# Shaping a minibinder against a hemerythrin-like protein

Our target was a hemerythrin-like domain-containing protein from Halochromatium.

Target sequence: MQKTHLAPTTGVAAEITPSGNSSGELIEWDDSYSVNVAEIDRQHRHLIALYNKLHEAMSRGKGNDVLELVFDELVEYTETHFKDEESYFHAIDYPDTQRHTMEHHAFVNRLAELQDKYHSGKAFLSVETLAFIRDWLNRHIKGSDKQYTQSFNANGIF

We began with this 65-residue minibinder: MSIEFRVEFHKSYLRLYHHRGKSPEAARDFFLKLVLPHYSEEERRELVERADREIAAFRAEVAAQ

Folding the sequences together gives this model.
Amino acid sequence: MQKTHLAPTTGVAAEITPSGNSSGELIEWDDSYSVNVAEIDRQHRHLIALYNKLHEAMSRGKGNDVLELVFDELVEYTETHFKDEESYFHAIDYPDTQRHTMEHHAFVNRLAELQDKYHSGKAFLSVETLAFIRDWLNRHIKGSDKQYTQSFNANGIF
Amino acid sequence: MSIEFRVEFHKSYLRLYHHRGKSPEAARDFFLKLVLPHYSEEERRELVERADREIAAFRAEVAAQ
């Protein structure tokens, strides 16, 4: 369970905000993630599932070989997902293609930077990298991806 | 998007693939598959040539480590 209120002692405050309970750092799908395009929603659910799998493996203290396999699955699926989105953008001449593609590039670049920083240490994957992936998925799916719904739907893509 | 900016994107894939134990050719092949459809035939040729030069540079960089 979330432990921010154990061993703490003074004010842990740190907080957490509740809710529910899963471990607090997992992503639970709900309708606010939908971009009203069935194939993209399916891909987003799969990305979230891979992030949660990576988080769980790390939380359970799995060894570096396991973390590497799950991380590779997540990266490979992300690559497929970006390719599919950018193909849709090209197919409908989406006006915001360049800004959206820049966000995909920034993700890959930052992930490479984080792996550079932590690959020389003992652990294959850092808590910082995991938090970056979580925060990026939430902001990108619920922000930038939702902005293309109207254009996709207007072009018959549901 | 300019070809120059896309080449910087390729460098990020080269590094990420290297950390995953993958070859620079695998990174280049994915990068080209991602970007080539969006460019003219002339631009595609330039992208391929630049991606191949980036592999050579990346290999030299890794060998110097």

The site lay across the target's helices, with acidic Asp72, Glu76, Glu79 and Glu86 along one stretch and nonpolar Val108 and Ala112 along another. The binder faced it with its first two helices.

Every structure and binding outcome here came from computational prediction, not measurement. Each design mutated the parent sequence, meaning the best one so far, and was compared with it.

## 1. Phe9→Met + Ser12→Gln + Tyr13→Ala + Tyr17→Arg

Let's start in the binder's first helix. Phe9, Ser12 and Tyr13 all met the target's Val108, while Tyr17 hydrogen-bonded to its Glu79. Taken as a whole, this variant was predicted to bind far less tightly, with no reliable pose. Losing three aromatic rings may have removed too much packing, though we couldn't blame any one mutation.

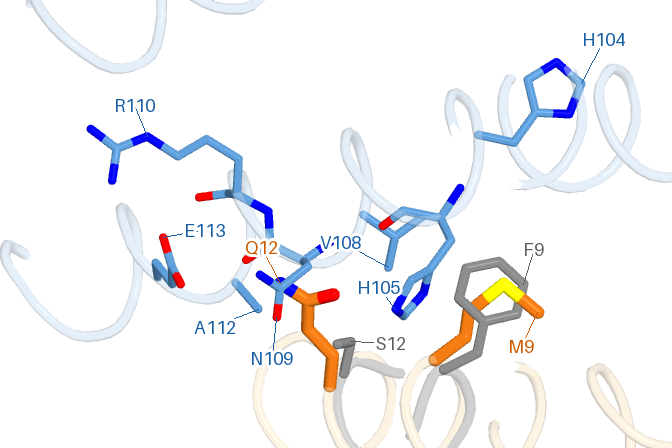
Phe9→Met and Ser12→Gln are overlaid on the parent's pose near His105, Val108 and Asn109, with old side chains gray, new ones orange and target residues blue. The close-ups each come from a single predicted structure, whose polar contacts are dashed; the text counts only contacts that most of the models share.

## 2. Arg20→Lys

The binder's Arg20 formed salt bridges with the target's Asp72, Glu76 and Glu79. The prediction was a much worse binder, which could not be placed with confidence. Lysine kept the charge, so arginine's longer reach and broad guanidinium group probably mattered for spanning these acids.

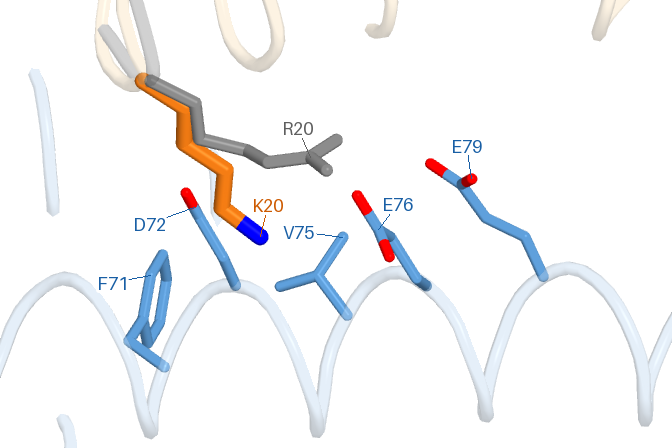
Arg20→Lys is overlaid on the parent's pose beside the target's Asp72, Glu76 and Glu79.

## 3. Phe9→Tyr + Leu14→Ile + Leu34→His + Val35→Arg

The binder's Phe9 lay against the target's His105 and Val108, and Leu34 against its Lys83; Leu14 and Val35 had no lasting contact. Under these mutations, predicted binding was better, and this became the parent sequence.

Tyr9 kept the ring's packing and added a hydrogen bond to the target's Glu86, which also took a salt bridge from Arg35. His34 stayed on Lys83, and Ile14 remained unengaged. Supplying partners for Glu86 plausibly helped, but no mutation was tested separately.

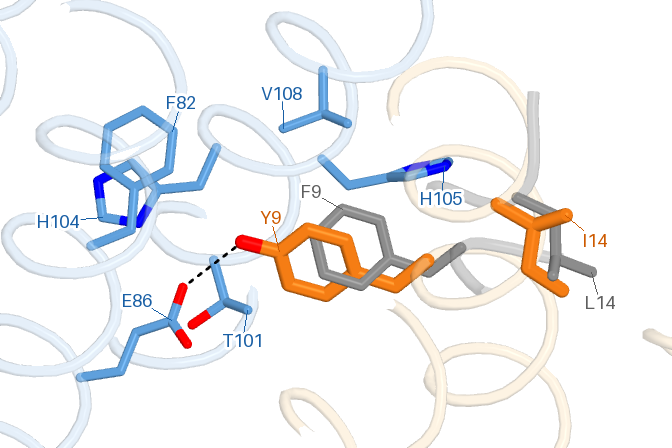
Phe9→Tyr and Leu14→Ile are shown with the target's Glu86, His104, His105 and Val108.

## 4. Phe5→Pro + Tyr9→Asp + Arg15→Glu + Leu16→Phe

On the target, Phe5 covered Thr101, Met102 and His105, Tyr9 bonded to Glu86, Arg15 grazed Asp116, and Leu16 sat among nonpolar side chains. For this binder, the combination was predicted to hinder binding severely, leaving no dependable pose. Possible causes included proline disturbing the helix and new acids facing the target's own.

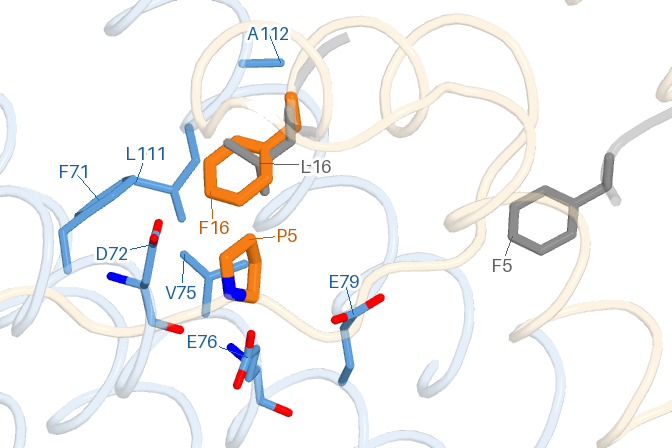
Leu16→Phe and Phe5→Pro are overlaid on the parent's pose, with the target's Phe71, Val75, Leu111 and Ala112.

## 5. Arg20→Lys

In the current parent sequence, Arg20 still bridged the target's acids and also leaned on its Phe71 and Val75. The computed verdict on lysine was sharply worsened binding, again without a trustworthy pose. Charge alone seemed insufficient in either background.

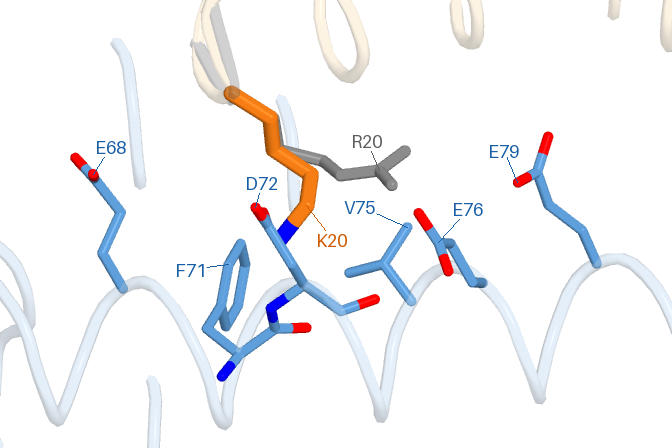
Arg20→Lys is overlaid on the parent's pose near the target's Asp72, Val75, Glu76 and Glu79.

## 6. Met1→Ile

At the binder's tip, Met1 rested on the target's Gln98 and Thr101. Taken alone, the isoleucine variant was expected to bind less tightly. Ile1 touched the same residues, so the contacts didn't explain the loss.

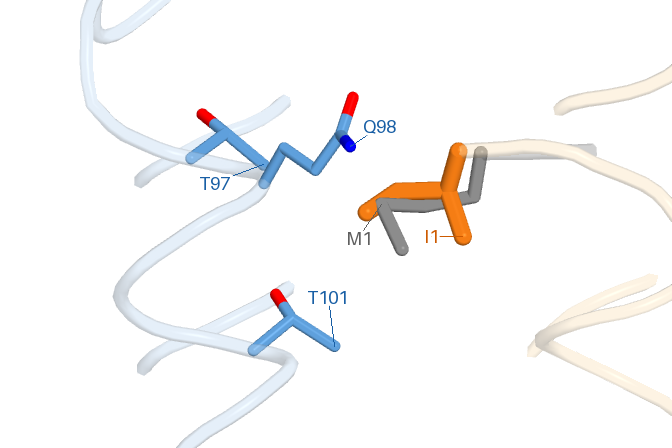
Met1→Ile is shown beside the target's Thr97, Gln98 and Thr101.

## 7. Leu16→Phe

The binder's Leu16 nestled among the target's Phe71, Val75, Leu111 and Ala112. By prediction, phenylalanine made a far poorer binder, with no convincing pose. This patch apparently asked for a particular shape as well as nonpolar character. This mutation could also have accounted for design 4 by itself.

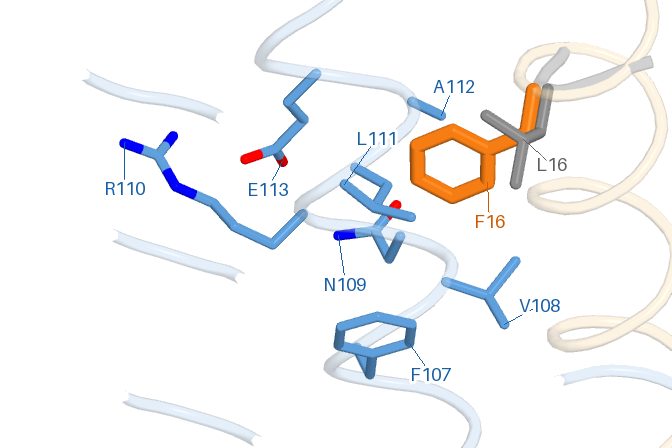
Leu16→Phe is overlaid on the parent's pose near the target's Val108, Leu111 and Ala112.

## 8. Ser12→Phe + Phe30→Tyr

The binder's Ser12 hydrogen-bonded to the target's His105 and Asn109, while Phe30, in the second helix, touched its Glu79. Under this pair, modelled binding was worse.

Phe12 lay on His105 and Val108 without those hydrogen bonds, and Tyr30 bonded to the backbone of the target's Lys83. The pose shifted, taking Met1 off Gln98 and Thr101. Extra bulk at position 12 may have displaced the helix, though Tyr30 could also have been responsible.

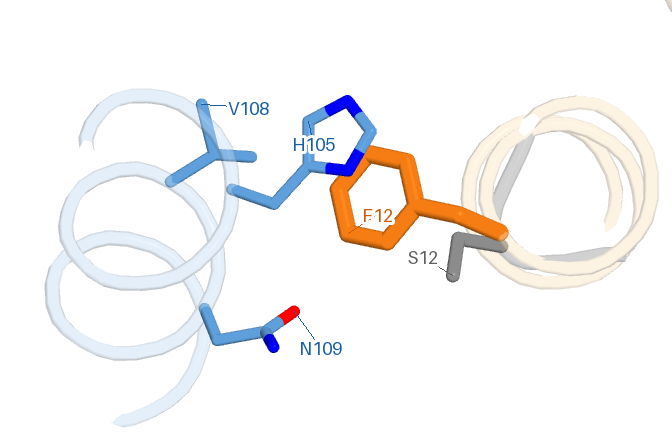
Ser12→Phe is shown near the target's His105, Val108 and Asn109, with the old binder laid onto the new pose.

## 9. His10→Met

Now consider His10, a first-helix residue with no stable hold on the target. For this binder, methionine was predicted to help binding, and we carried it forward. Met10 had no stable contact either. It favors helices and might have steadied the binder, but the interface offered no explanation.

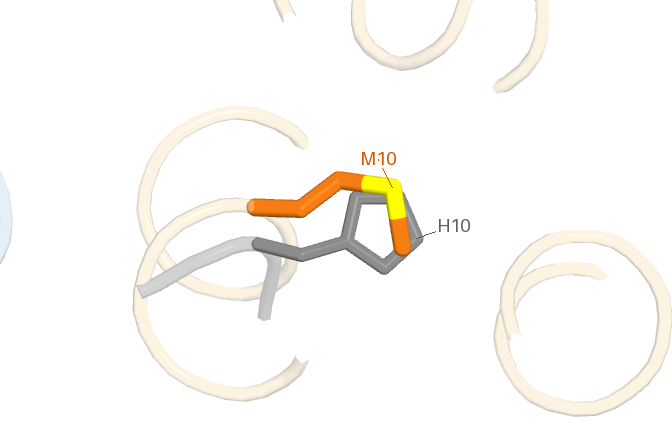
His10→Met is shown, with no target residue close enough to draw.

## 10. Tyr9→Trp + Leu16→Ile + Phe31→Tyr + His38→Thr

Tyr9 bonded to the target's Glu86, Leu16 occupied the nonpolar patch, and His38, in a loop, bonded to its Ser87; Phe31 had no regular partner. The verdict was a steep drop in predicted binding, with no credible pose. A larger ring at 9 or altered branching at 16 might have spoiled the fit, but we couldn't separate the effects.

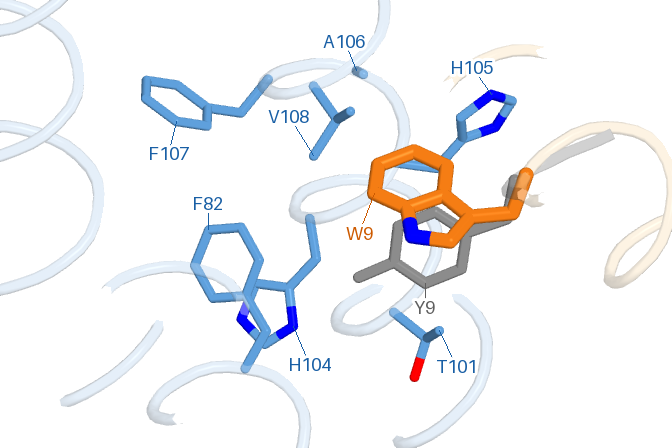
Tyr9→Trp is overlaid on the parent's pose near the target's Phe82, His104, His105 and Val108.

## 11. Leu16→Met + Phe31→Tyr

Here Leu16 still met the target's Phe71, Val75, Leu111 and Ala112, and Phe31 stayed clear. Taken together, these mutations were expected to weaken binding greatly, and the pose was uncertain. Flexible methionine may have fitted less snugly, or Tyr31 may have disturbed the binder's fold.

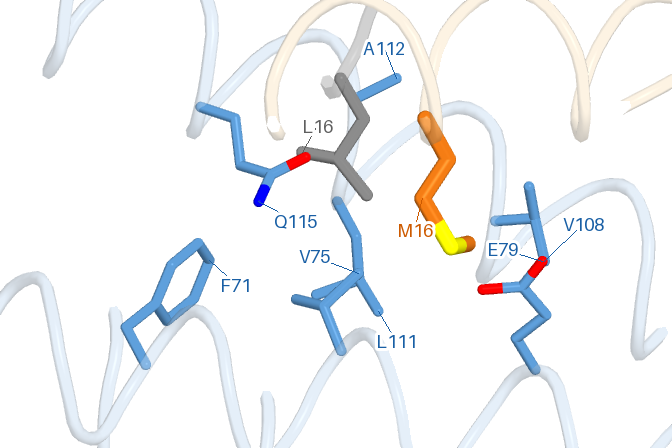
Leu16→Met is shown among the target's Phe71, Val75, Leu111 and Ala112.

## 12. Leu47→Phe

Leu47 sat in the binder's third helix, without persistent target contact. The prediction was a better binder, which became the parent sequence.

Phe47 stayed off the target too, yet Arg35 now reached the target's Lys83 and Pro37 its His90, while Tyr9 left Thr101. Perhaps the larger side chain adjusted how the binder's helices packed together.

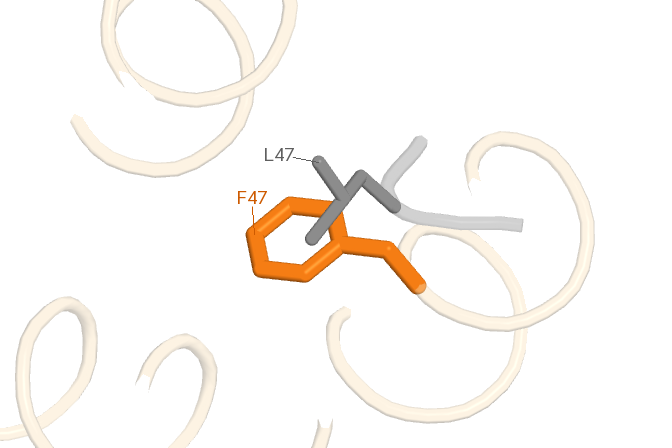
Leu47→Phe is shown, with no target residue within drawing range.

## 13. Glu8→Gln + Tyr9→Ile + Arg20→Trp + Arg35→Lys

Glu8 had a backbone hydrogen bond with the target's His105, Tyr9 and Arg35 shared its Glu86, and Arg20 paired with its Asp72. Under these mutations, computed binding was far worse, and no clear pose emerged. Removing Tyr9's hydroxyl and Arg20's charge probably deprived the acids of partners, though individual costs remained unknown.

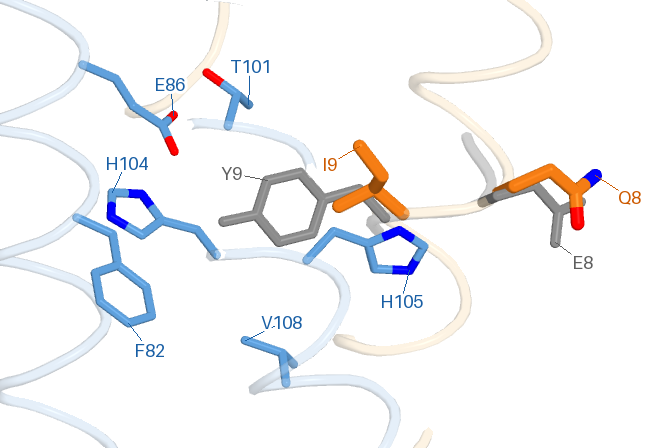
Tyr9→Ile and Glu8→Gln are overlaid on the parent's pose near the target's Glu86, His104 and His105.

## 14. Arg6→Leu + Ser12→Pro

The binder's Arg6 only brushed the target's Glu86 and Thr101, while Ser12 bonded to His105 and Asn109 and touched Val108. For this binder, the pair was predicted to help binding, and both mutations were kept.

Leu6 made no lasting contact. Pro12 lay against Val108 and Asn109 without serine's hydrogen bonds, and Tyr9 moved from Val108 toward Glu86 and Thr101. Proline usually strains a helix, but its compact ring may have suited this spot. Leu6 might equally have supplied the gain.

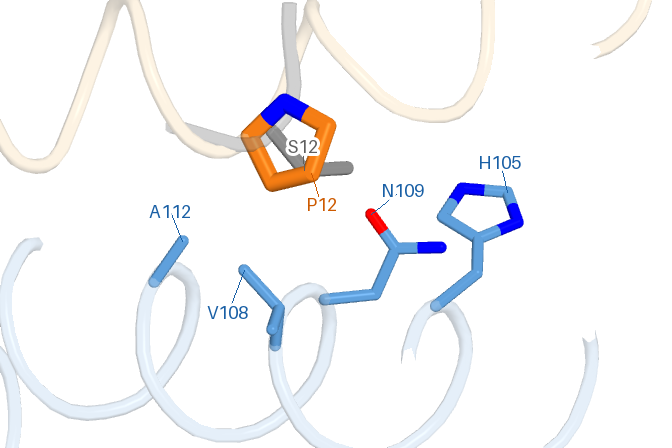
Ser12→Pro is shown near the target's His105, Val108, Asn109 and Ala112.

## 15. Leu16→Val

The binder's Leu16 now rested on the target's Val75, Ala112 and Gln115. The modelled verdict on valine was greatly worsened binding, with no secure pose. Valine is shorter and less comfortable in helices. Since bulkier phenylalanine had also fared badly, leucine's particular size and shape seemed important.

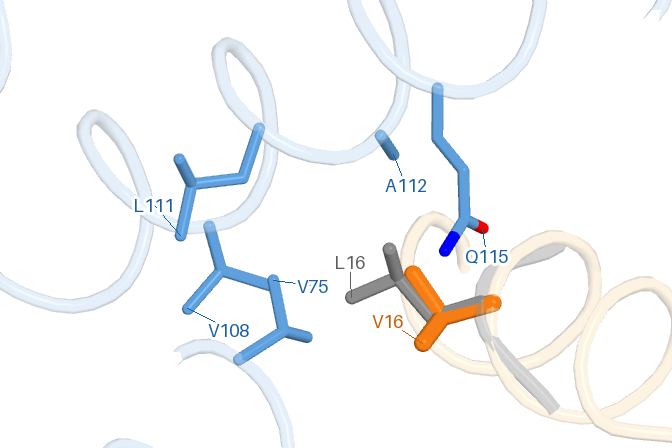
Leu16→Val is overlaid on the parent's pose near the target's Val75, Ala112 and Gln115.

## 16. Glu8→Ser

The binder's Glu8 met the target's His105 through a backbone hydrogen bond. Taken alone, the serine variant was predicted to bind about as tightly, and the parent sequence stayed. Ser8 preserved that bond, which presumably depended little on the side chain.

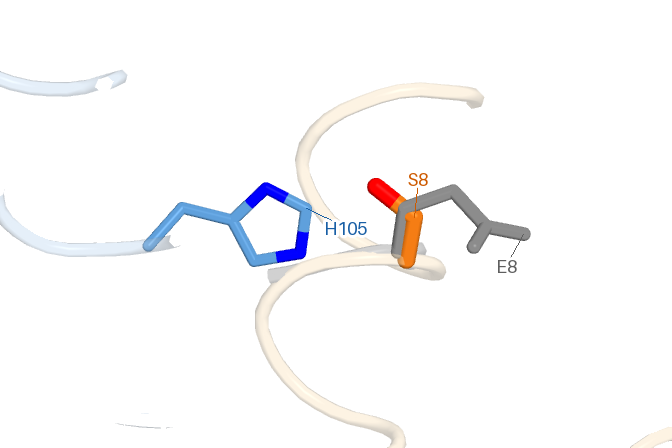
Glu8→Ser is shown beside the target's His105.

## 17. Pro12→Asp

The binder's Pro12 sat against the target's Val108 and Asn109. Aspartate gave what was predicted to be a much worse binder.

Asp12 hydrogen-bonded to His105 and Asn109 but left Val108, while Met1 lost Thr101 and Glu8 lost its backbone bond. Serine had been tolerated, so the trouble was probably charge beside a nonpolar surface, which hydrogen bonds didn't offset.

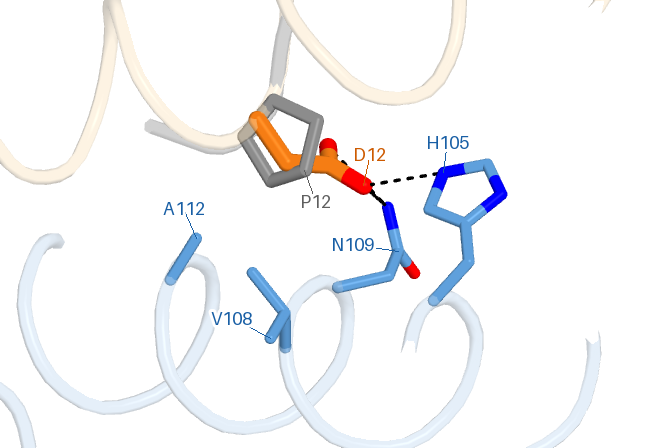
Pro12→Asp is shown near the target's His105, Val108, Asn109 and Ala112.

## What this target wanted from a binder

Design 14 was best overall, with a confidently modelled interface and far better predicted binding than the start. It carried Arg6→Leu + Phe9→Tyr + His10→Met + Ser12→Pro + Leu14→Ile + Leu34→His + Val35→Arg + Leu47→Phe.

Its sequence: MSIEFLVEYMKPYIRLYHHRGKSPEAARDFFLKHRLPHYSEEERREFVERADREIAAFRAEVAAQ

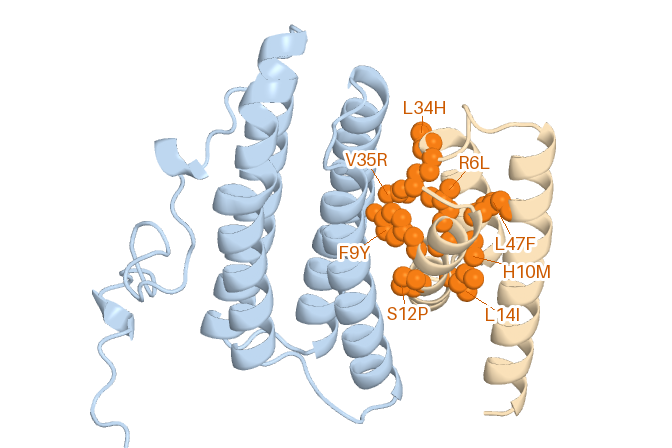
The whole final complex is shown with the target pale blue, the binder pale orange and side chains differing from the start as orange spheres.

So what did the predictions favor? The first helix carried most of the interface, and the clearest preferences were leucine at 16, against the target's Val75 and Ala112, and arginine at 20, beside its acidic cluster, although the final pose showed packing there without salt bridges. Methionine beat isoleucine at 1, and a compact, uncharged residue suited 12.

The predictions also favored Tyr9 and Arg35 as partners for the target's Glu86, though only as part of a group. The binder's Phe5, Tyr13 and Tyr17 supplied aromatic packing but were never mutated alone. Away from the interface, Met10 and Phe47 each helped.

They argued against lysine at 20, phenylalanine or valine at 16, and aspartate at 12. On this target, keeping the charge, keeping nonpolar character or adding hydrogen bonds did not guarantee that predicted binding would hold.